# Mutating a minibinder against a Jannaschia response regulatory domain

The target was a response regulatory domain-containing protein from Jannaschia, and the sequence here may cover just one domain of it. Its site was a mostly helical surface with both hydrophobic and charged side chains. All structures and outcomes below came from computer models, and none was checked in the lab.

Target sequence: MIRPEPIVLVVGQCFETKNDYDMARKTLSREGIEMLRAADQHGAALRICEADPAVVLIDLTLKDGSPLAVADFCNYRRPDTRVILLRGGNLMADGSLFAHVGNAAALVSDQIPTGDLMALVAFHAGRRLTPA

Starting minibinder, 78 residues: SDAGLSYPEQPVAAKERIDALDRQIEEARAAGDEELARRLEARLKREIFKLVLVLKIMHAVKRGDEAEVRSLERELAQ

The two are predicted to dock like this:
């Protein structure tokens, strides 16, 4: 079976401006990577099931949701998908963040430049843990 | 039904049901049975949201937020 282009799912805001979002989408498109967006945990869960993304980028400031629940959902449903957690300005990292996500590839500050973030995302999209 | 399962066991059972529903939907579409496919897709959506709720409950338990646990458990029982 030939898989279509790798998909990156962005959950929550993740980007401060529409321009940053559009630049991120174009950057991934040049790498042959499609970018999808989900606004909340329910949309994210549906997209994870429907699209089988290579990477899920989750904004930890996701309101009224549980970004860690989305990450855990991904681990149960799509264990080969790489999860990147985008941490807000308030540092909430303790060891428990990684204990909740079996496939967590990274925990990244939201202060990272968009270009660097997208390079990391593209790297993981090309290296997803698909059995040979 | 997940009655009698601990919270760590419930996500595994739900994942298995979701996987089975995916296969059933593929079979229904291959057979051209669009009504069955739509019914199975509705059930799949409910199972997906149920798993999200269970995972939210597990995180609320770890935080010790008993009021949130009770609220989410009421939602799950619907």
């Amino acid at each position: 079976m030939i898989r279509p282009e790798p998909i990156v799912l962005v959950v929550g805001q993740c980007f401060e401006t529409k321009n940053d979002y559009d630049m991120a989408r174009k950057t991934l498109s040049r790498e042959g990577i499609e970018m999808l967006r989900a606004a909340d945990q329910h949309g994210a869960a549906l997209r994870i099931c429907e699209a089988d993304p290579a990477v899920v980028l989750i904004d930890l400031t996701l309101k009224d949701g549980s970004p860690l629940a989305v990450a855990d959902f991904c681990n149960y449903r799509r264990p080969d998908t790489r999860v990147i957690l985008l941490r807000g300005g308030n540092l909430m990292a303790d060891g428990s963040l990684f204990a909740h996500v079996g496939n967590a590839a990274a925990l990244v500050s939201d202060q990272i430049p968009t270009g660097d973030l997208m390079a990391l995302v593209a790297f993981h999209a090309g290296r997803r843990l698909t059995p040979a | 039904s997940d009655a009698g399962l601990s919270y760590p066991e419930q996500p595994v059972a739900a994942k298995e049901r979701i996987d089975a529903l995916d296969r059933q939907i593929e079979e229904a579409r291959a057979a051209g049975d669009e009504e069955l496919a739509r019914r199975l897709e509705a059930r799949l959506k409910r199972e997906i949201f149920k798993l999200v709720l269970v995972l939210k409950i597990m995180h609320a338990v770890k935080r010790g937020d008993e009021a949130e646990v009770r609220s989410l458990e009421r939602e799950l029982a619907q």

The binder's helix 2 lay across target residues H42, L46, A69 and F73, while helix 1 met the target's Y76 and R77. Each round was built on and compared with the best design so far, called the reference. Mutations always refer to the binder.

## Polar contacts at R77 and S66

Round 1 tried D19->W, which was predicted to diminish binding sharply. D19, on helix 1, had formed a salt bridge with target R77, and with tryptophan there the binder could not be placed reliably. Losing the charge or adding a bulky ring could each have been responsible. The starting design remained the reference.

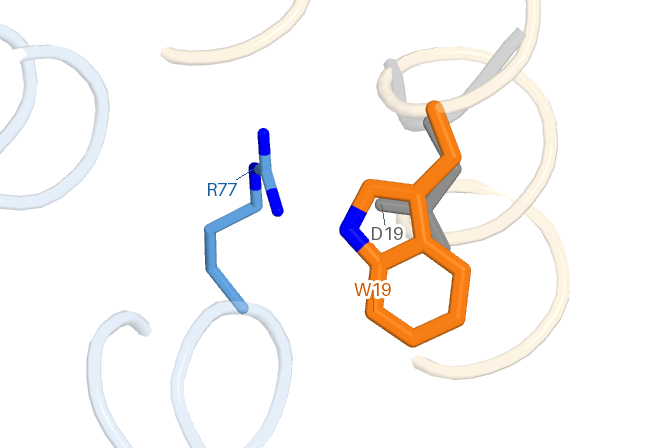
D19->W beside target R77, with the variant laid onto the earlier pose, the old side chain in gray, the new one in orange and the target in blue. Here and below, any dashes link polar atoms that lie close in one sampled model; the text counts only contacts that most of the models share.

In round 2, R38->E + K56->A was predicted to boost binding greatly. On helix 2, position 38 made no lasting target contact as either residue. K56 had rested against target S66, whereas alanine only grazed Q41, S66 and A69. Nearby, binder V52 gained contacts with target A45 and A69, and binder L53 reached target H42. Removing the long lysine may have let the helix settle closer, though the charge reversal at 38 could also have contributed. Both mutations were carried forward.

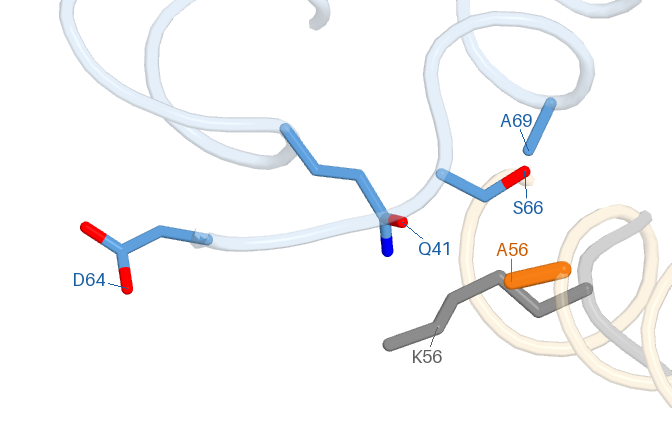
K56->A with target Q41, D64, S66 and A69.

## The hydrophobic patch around L46 and F73

Round 3 brought K45->E + L51->N, and the pair was predicted to diminish binding. These helix 2 positions still touched target L46 and F73, respectively, but binder F49 lost L46, and binder K15 came close to the like-charged target R77. A polar amide is probably a poorer partner than leucine for a phenyl ring, although its effect could not be separated from the charge change at 45. Neither mutation was kept.

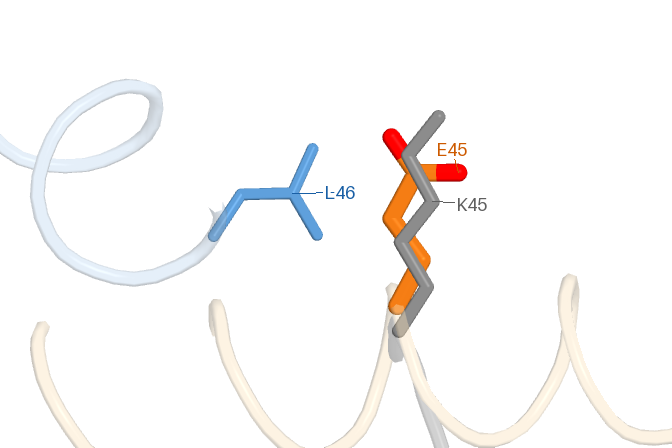
K45->E next to target L46.

K45->R + L51->I, in round 4, was predicted to diminish binding as well. Both residues kept their partners, and binder K62 gained a hydrogen bond to target H100. However, binder I48 and V52 came away from target F73, and binder L55 from Y76. Even conservative swaps can disturb their neighbors; here, isoleucine's branch near the backbone may have altered how the helix sat. The reference stood.

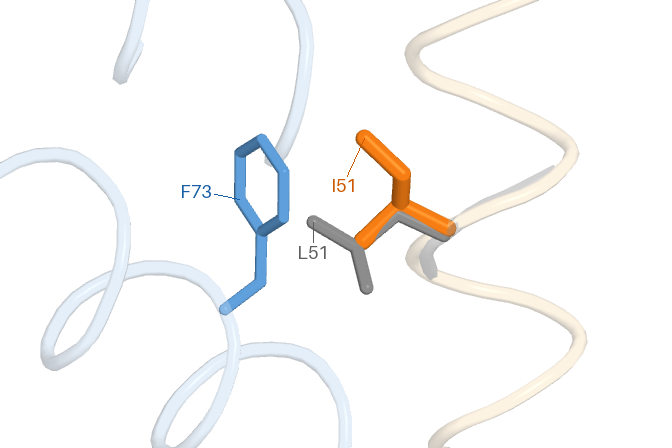
L51->I next to target F73.

Round 5 combined F49->Y + L55->F, which was predicted to diminish binding and was dropped. F49, on helix 2, had spanned target H42 and L46, while tyrosine touched only H42. Phenylalanine at 55 retained leucine's contacts with target A69, D72, F73 and Y76. The added hydroxyl at 49 may have drawn that ring away from the nonpolar L46, but a cost from extra bulk at 55 was also possible.

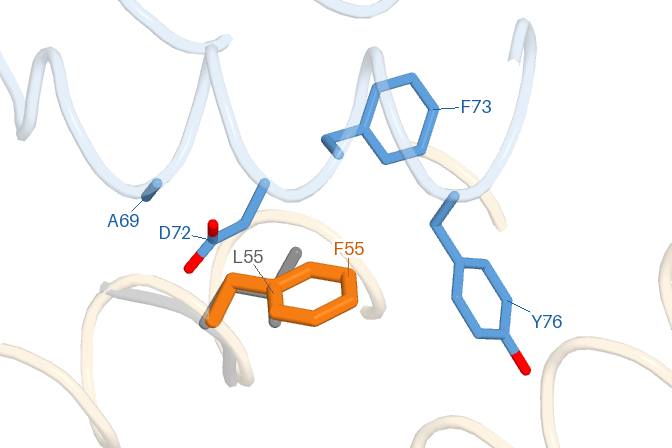
L55->F among target A69, D72, F73 and Y76.

With I18->S + L51->A in round 6, predicted binding stayed about level. On helix 1, serine replaced isoleucine's packing against target R77 with a hydrogen bond, and alanine at 51 still touched target F73. Binder K15 shifted from target Y76 to the positively charged R77. Either the smaller side chains were both tolerated or their effects offset each other. The reference was unchanged.

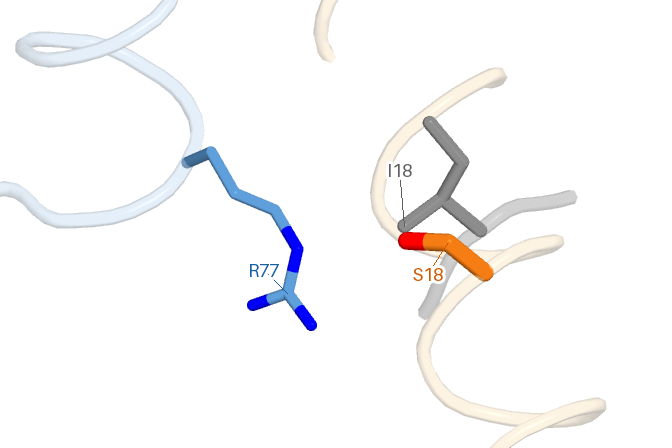
I18->S beside target R77.

## The helix 2 face, from S66 to H42

Round 7 introduced L51->Q + A56->I, a pair predicted to diminish binding severely. L51 had lain against target F73, and A56 had just brushed Q41, S66 and A69. The variant had no dependable placement, so its contacts could not be read. A polar group against F73 and crowding at 56 were both plausible causes, and the pair was discarded.

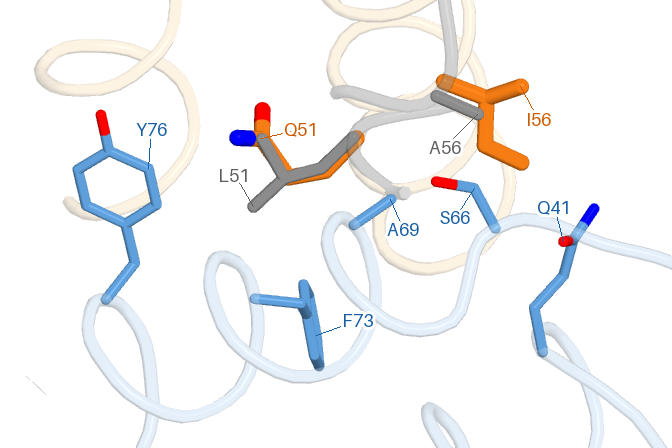
L51->Q + A56->I with target Q41, S66, A69, F73 and Y76.

Next, in round 8, L53->D + A56->F was also predicted to diminish binding by a wide margin. Again the binder's position was uncertain. Aspartate put a charge where leucine had leaned on target H42, and phenylalanine put a rigid ring where alanine had fitted. Together with rounds 2 and 7, this suggested limited room at 56, though that position was never mutated alone. L53 and A56 stayed.

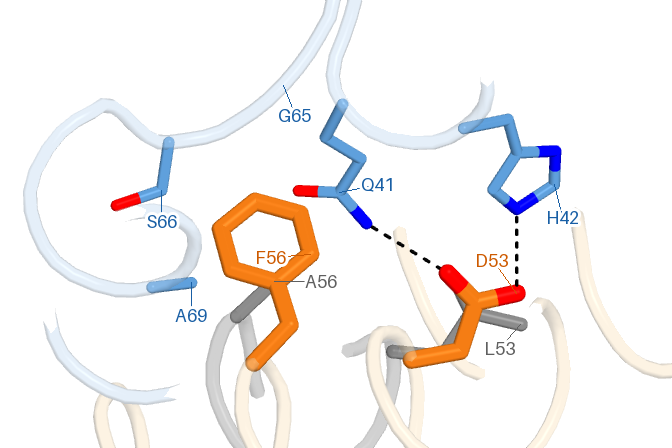
L53->D + A56->F with target Q41, H42, G65, S66 and A69.

Round 9 made the single mutation F49->L, which left predicted binding essentially unchanged. Leucine reached both target H42 and L46, as phenylalanine had. An aromatic ring therefore seemed unnecessary, provided a nonpolar side chain covered the same surface. The reference kept F49.

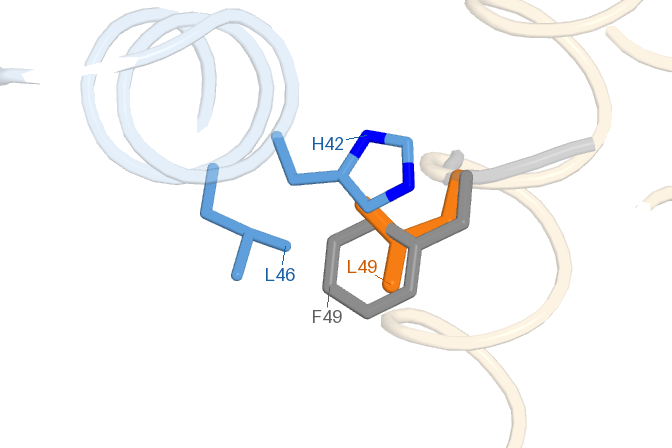
F49->L with target H42 and L46.

For round 10, F49->Y + L55->I was predicted to diminish binding. Tyrosine again missed target L46, while isoleucine at 55 held target A69, D72 and F73 but lost Y76. Binder K15, D19 and L51 made new contacts with Y76 as binder P11 left it, and binder V52 lost target A45 and A69. The gains apparently did not make up for looser packing along helix 2, and the variant was set aside.

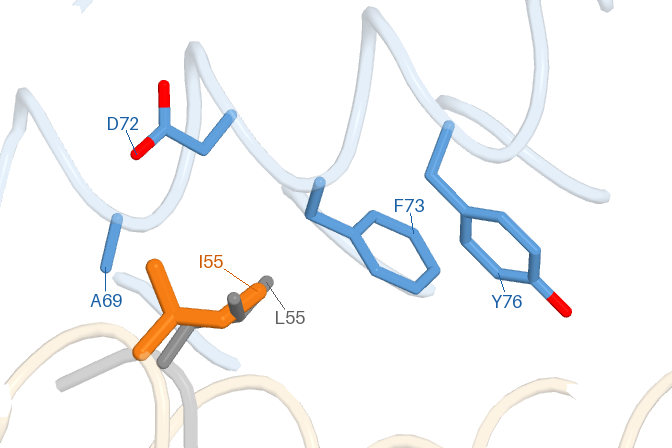
L55->I among target A69, D72, F73 and Y76.

## The flanks at Y76 and L46

Round 11 paired I18->E + K45->V and was predicted to diminish binding. The binder adopted a different pose. Position 18 moved from target R77 to Y76, where glutamate packed and made a hydrogen bond, and position 45 moved from target L46 to A45 and F73. Valine suits such nonpolar neighbors, but with the whole binder displaced, these local contacts did not explain the result. Neither mutation was retained.

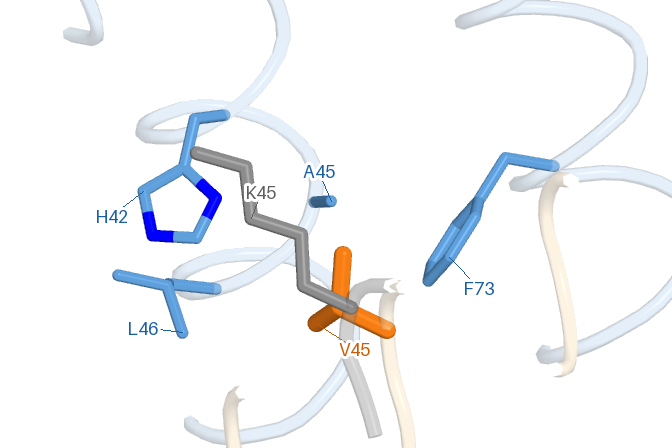
K45->V with target H42, A45, L46 and F73, the old binder laid onto the new pose.

In round 12, K15->I on its own was predicted to boost binding. Lysine at this helix 1 position had touched target Y76, and isoleucine lay against both Y76 and R77. The gain may have come from fuller packing against the tyrosine ring and the hydrocarbon stem of the arginine. This variant became the reference.

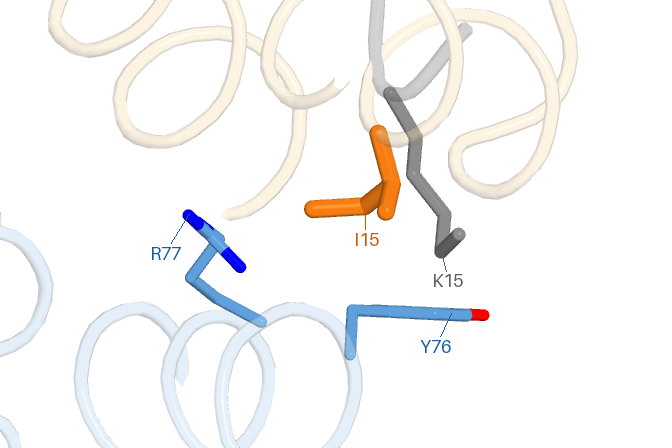
K15->I beside target Y76 and R77.

K45->R + F49->Y followed in round 13 and was predicted to diminish binding. Arginine preserved the contact with target L46, but tyrosine once more touched only H42, and a hydrogen bond from binder E75 to target H42 disappeared. Each variant carrying Y49 had lost that position's L46 contact and fared worse, which cast suspicion on the tyrosine without isolating it. The reference held.

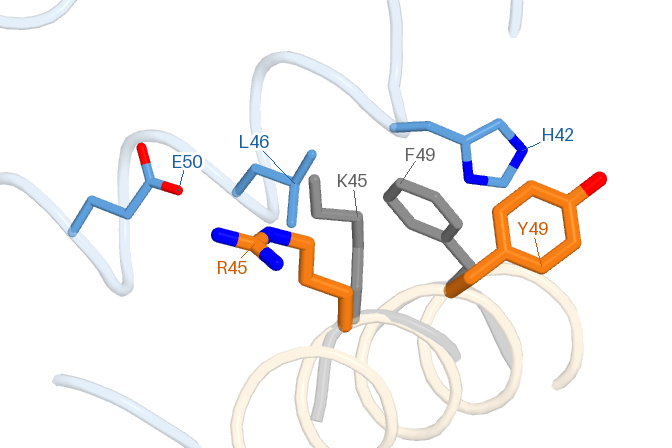
K45->R + F49->Y with target H42, L46 and E50.

Round 14 tested P11->R + I15->R, which was predicted to boost binding and became the new reference. P11 had touched target Y76, whereas R11 had no stable partner on the target. R15 gave up isoleucine's contact with R77 but packed against Y76 and made a backbone hydrogen bond with it. Binder D19 traded its R77 salt bridge for a hydrogen bond to Y76, and binder L51 also reached that ring, while binder I48 lost target A45 and L46.

Closer engagement of Y76 seemingly outweighed those losses, though neither arginine could be credited alone. The result also argued against reading round 12 as simply the removal of a positive charge, since position 15 was now positive again.

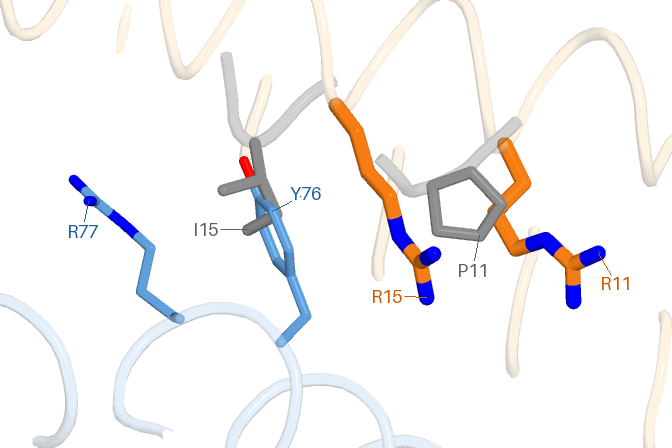
P11->R + I15->R with target Y76 and R77.

## The rim at H42

In round 15, K45->R + L53->Y made little difference to predicted binding. Arginine touched target L46 as lysine had, and tyrosine took over leucine's contact with target H42. Position 53 appeared to have room for a ring, and the result hinted that R45 had not been the main problem in rounds 4 and 13. The pair was not adopted.

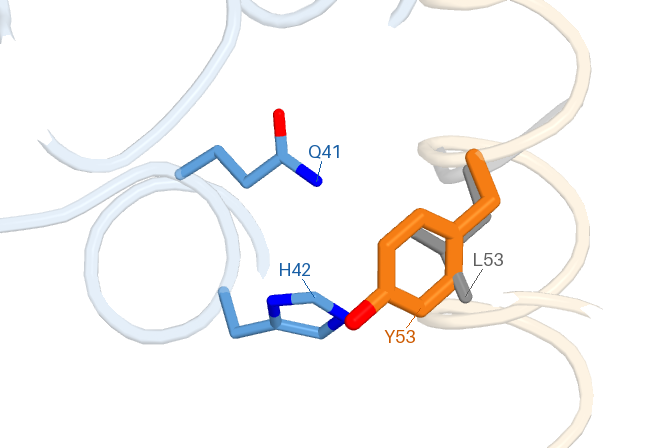
L53->Y near target Q41 and H42.

Round 16 placed E75->P in helix 3, and binding was predicted to stay about the same. In the reference, glutamate had only skimmed target H42. Proline made no persistent contact, while binder I48 regained target L46. Proline usually disrupts helices, but so near the chain's end it probably had little to disturb. E75 was retained.

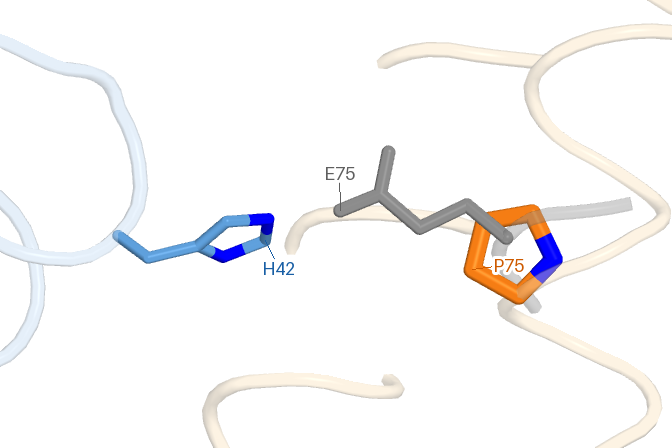
E75->P near target H42.

## The interface as a whole

The best design was the one from round 14, which differed from the start by P11->R + K15->R + R38->E + K56->A. Together these mutations were predicted to boost binding greatly, and the interface was modelled with confidence.

Final sequence: SDAGLSYPEQRVAARERIDALDRQIEEARAAGDEELAERLEARLKREIFKLVLVLAIMHAVKRGDEAEVRSLERELAQ

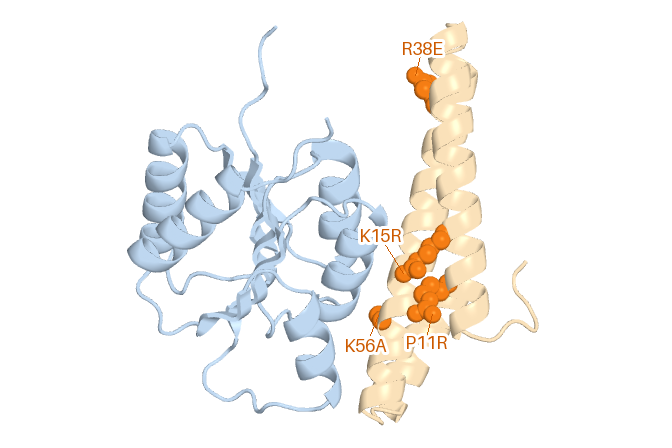
The final complex, with the target in pale blue, the binder in pale orange and the side chains that differ from the start as orange spheres.

The predictions favored a nonpolar face on binder helix 2, with I48, L51, V52 and L55 gathered around target F73. Position 49 suited phenylalanine or leucine spanning target H42 and L46, position 53 accepted leucine or tyrosine against H42, and position 56 did best as a small alanine. At the ends of this face, a long lysine or arginine at 45 covered target L46, and binder H59, which was never mutated, hydrogen-bonded to target D72 and H100.

On helix 1, the models favored surrounding target Y76, with binder R15 and I18 packing against it and D19 supplying a hydrogen bond, while binder D22 paired with target R77. They disfavored tryptophan at 19. Less certainly, because these mutations came in pairs, they also disfavored bulky residues at 56, tyrosine at 49, polar amides or isoleucine at 51, aspartate at 53, and phenylalanine or isoleucine in place of L55.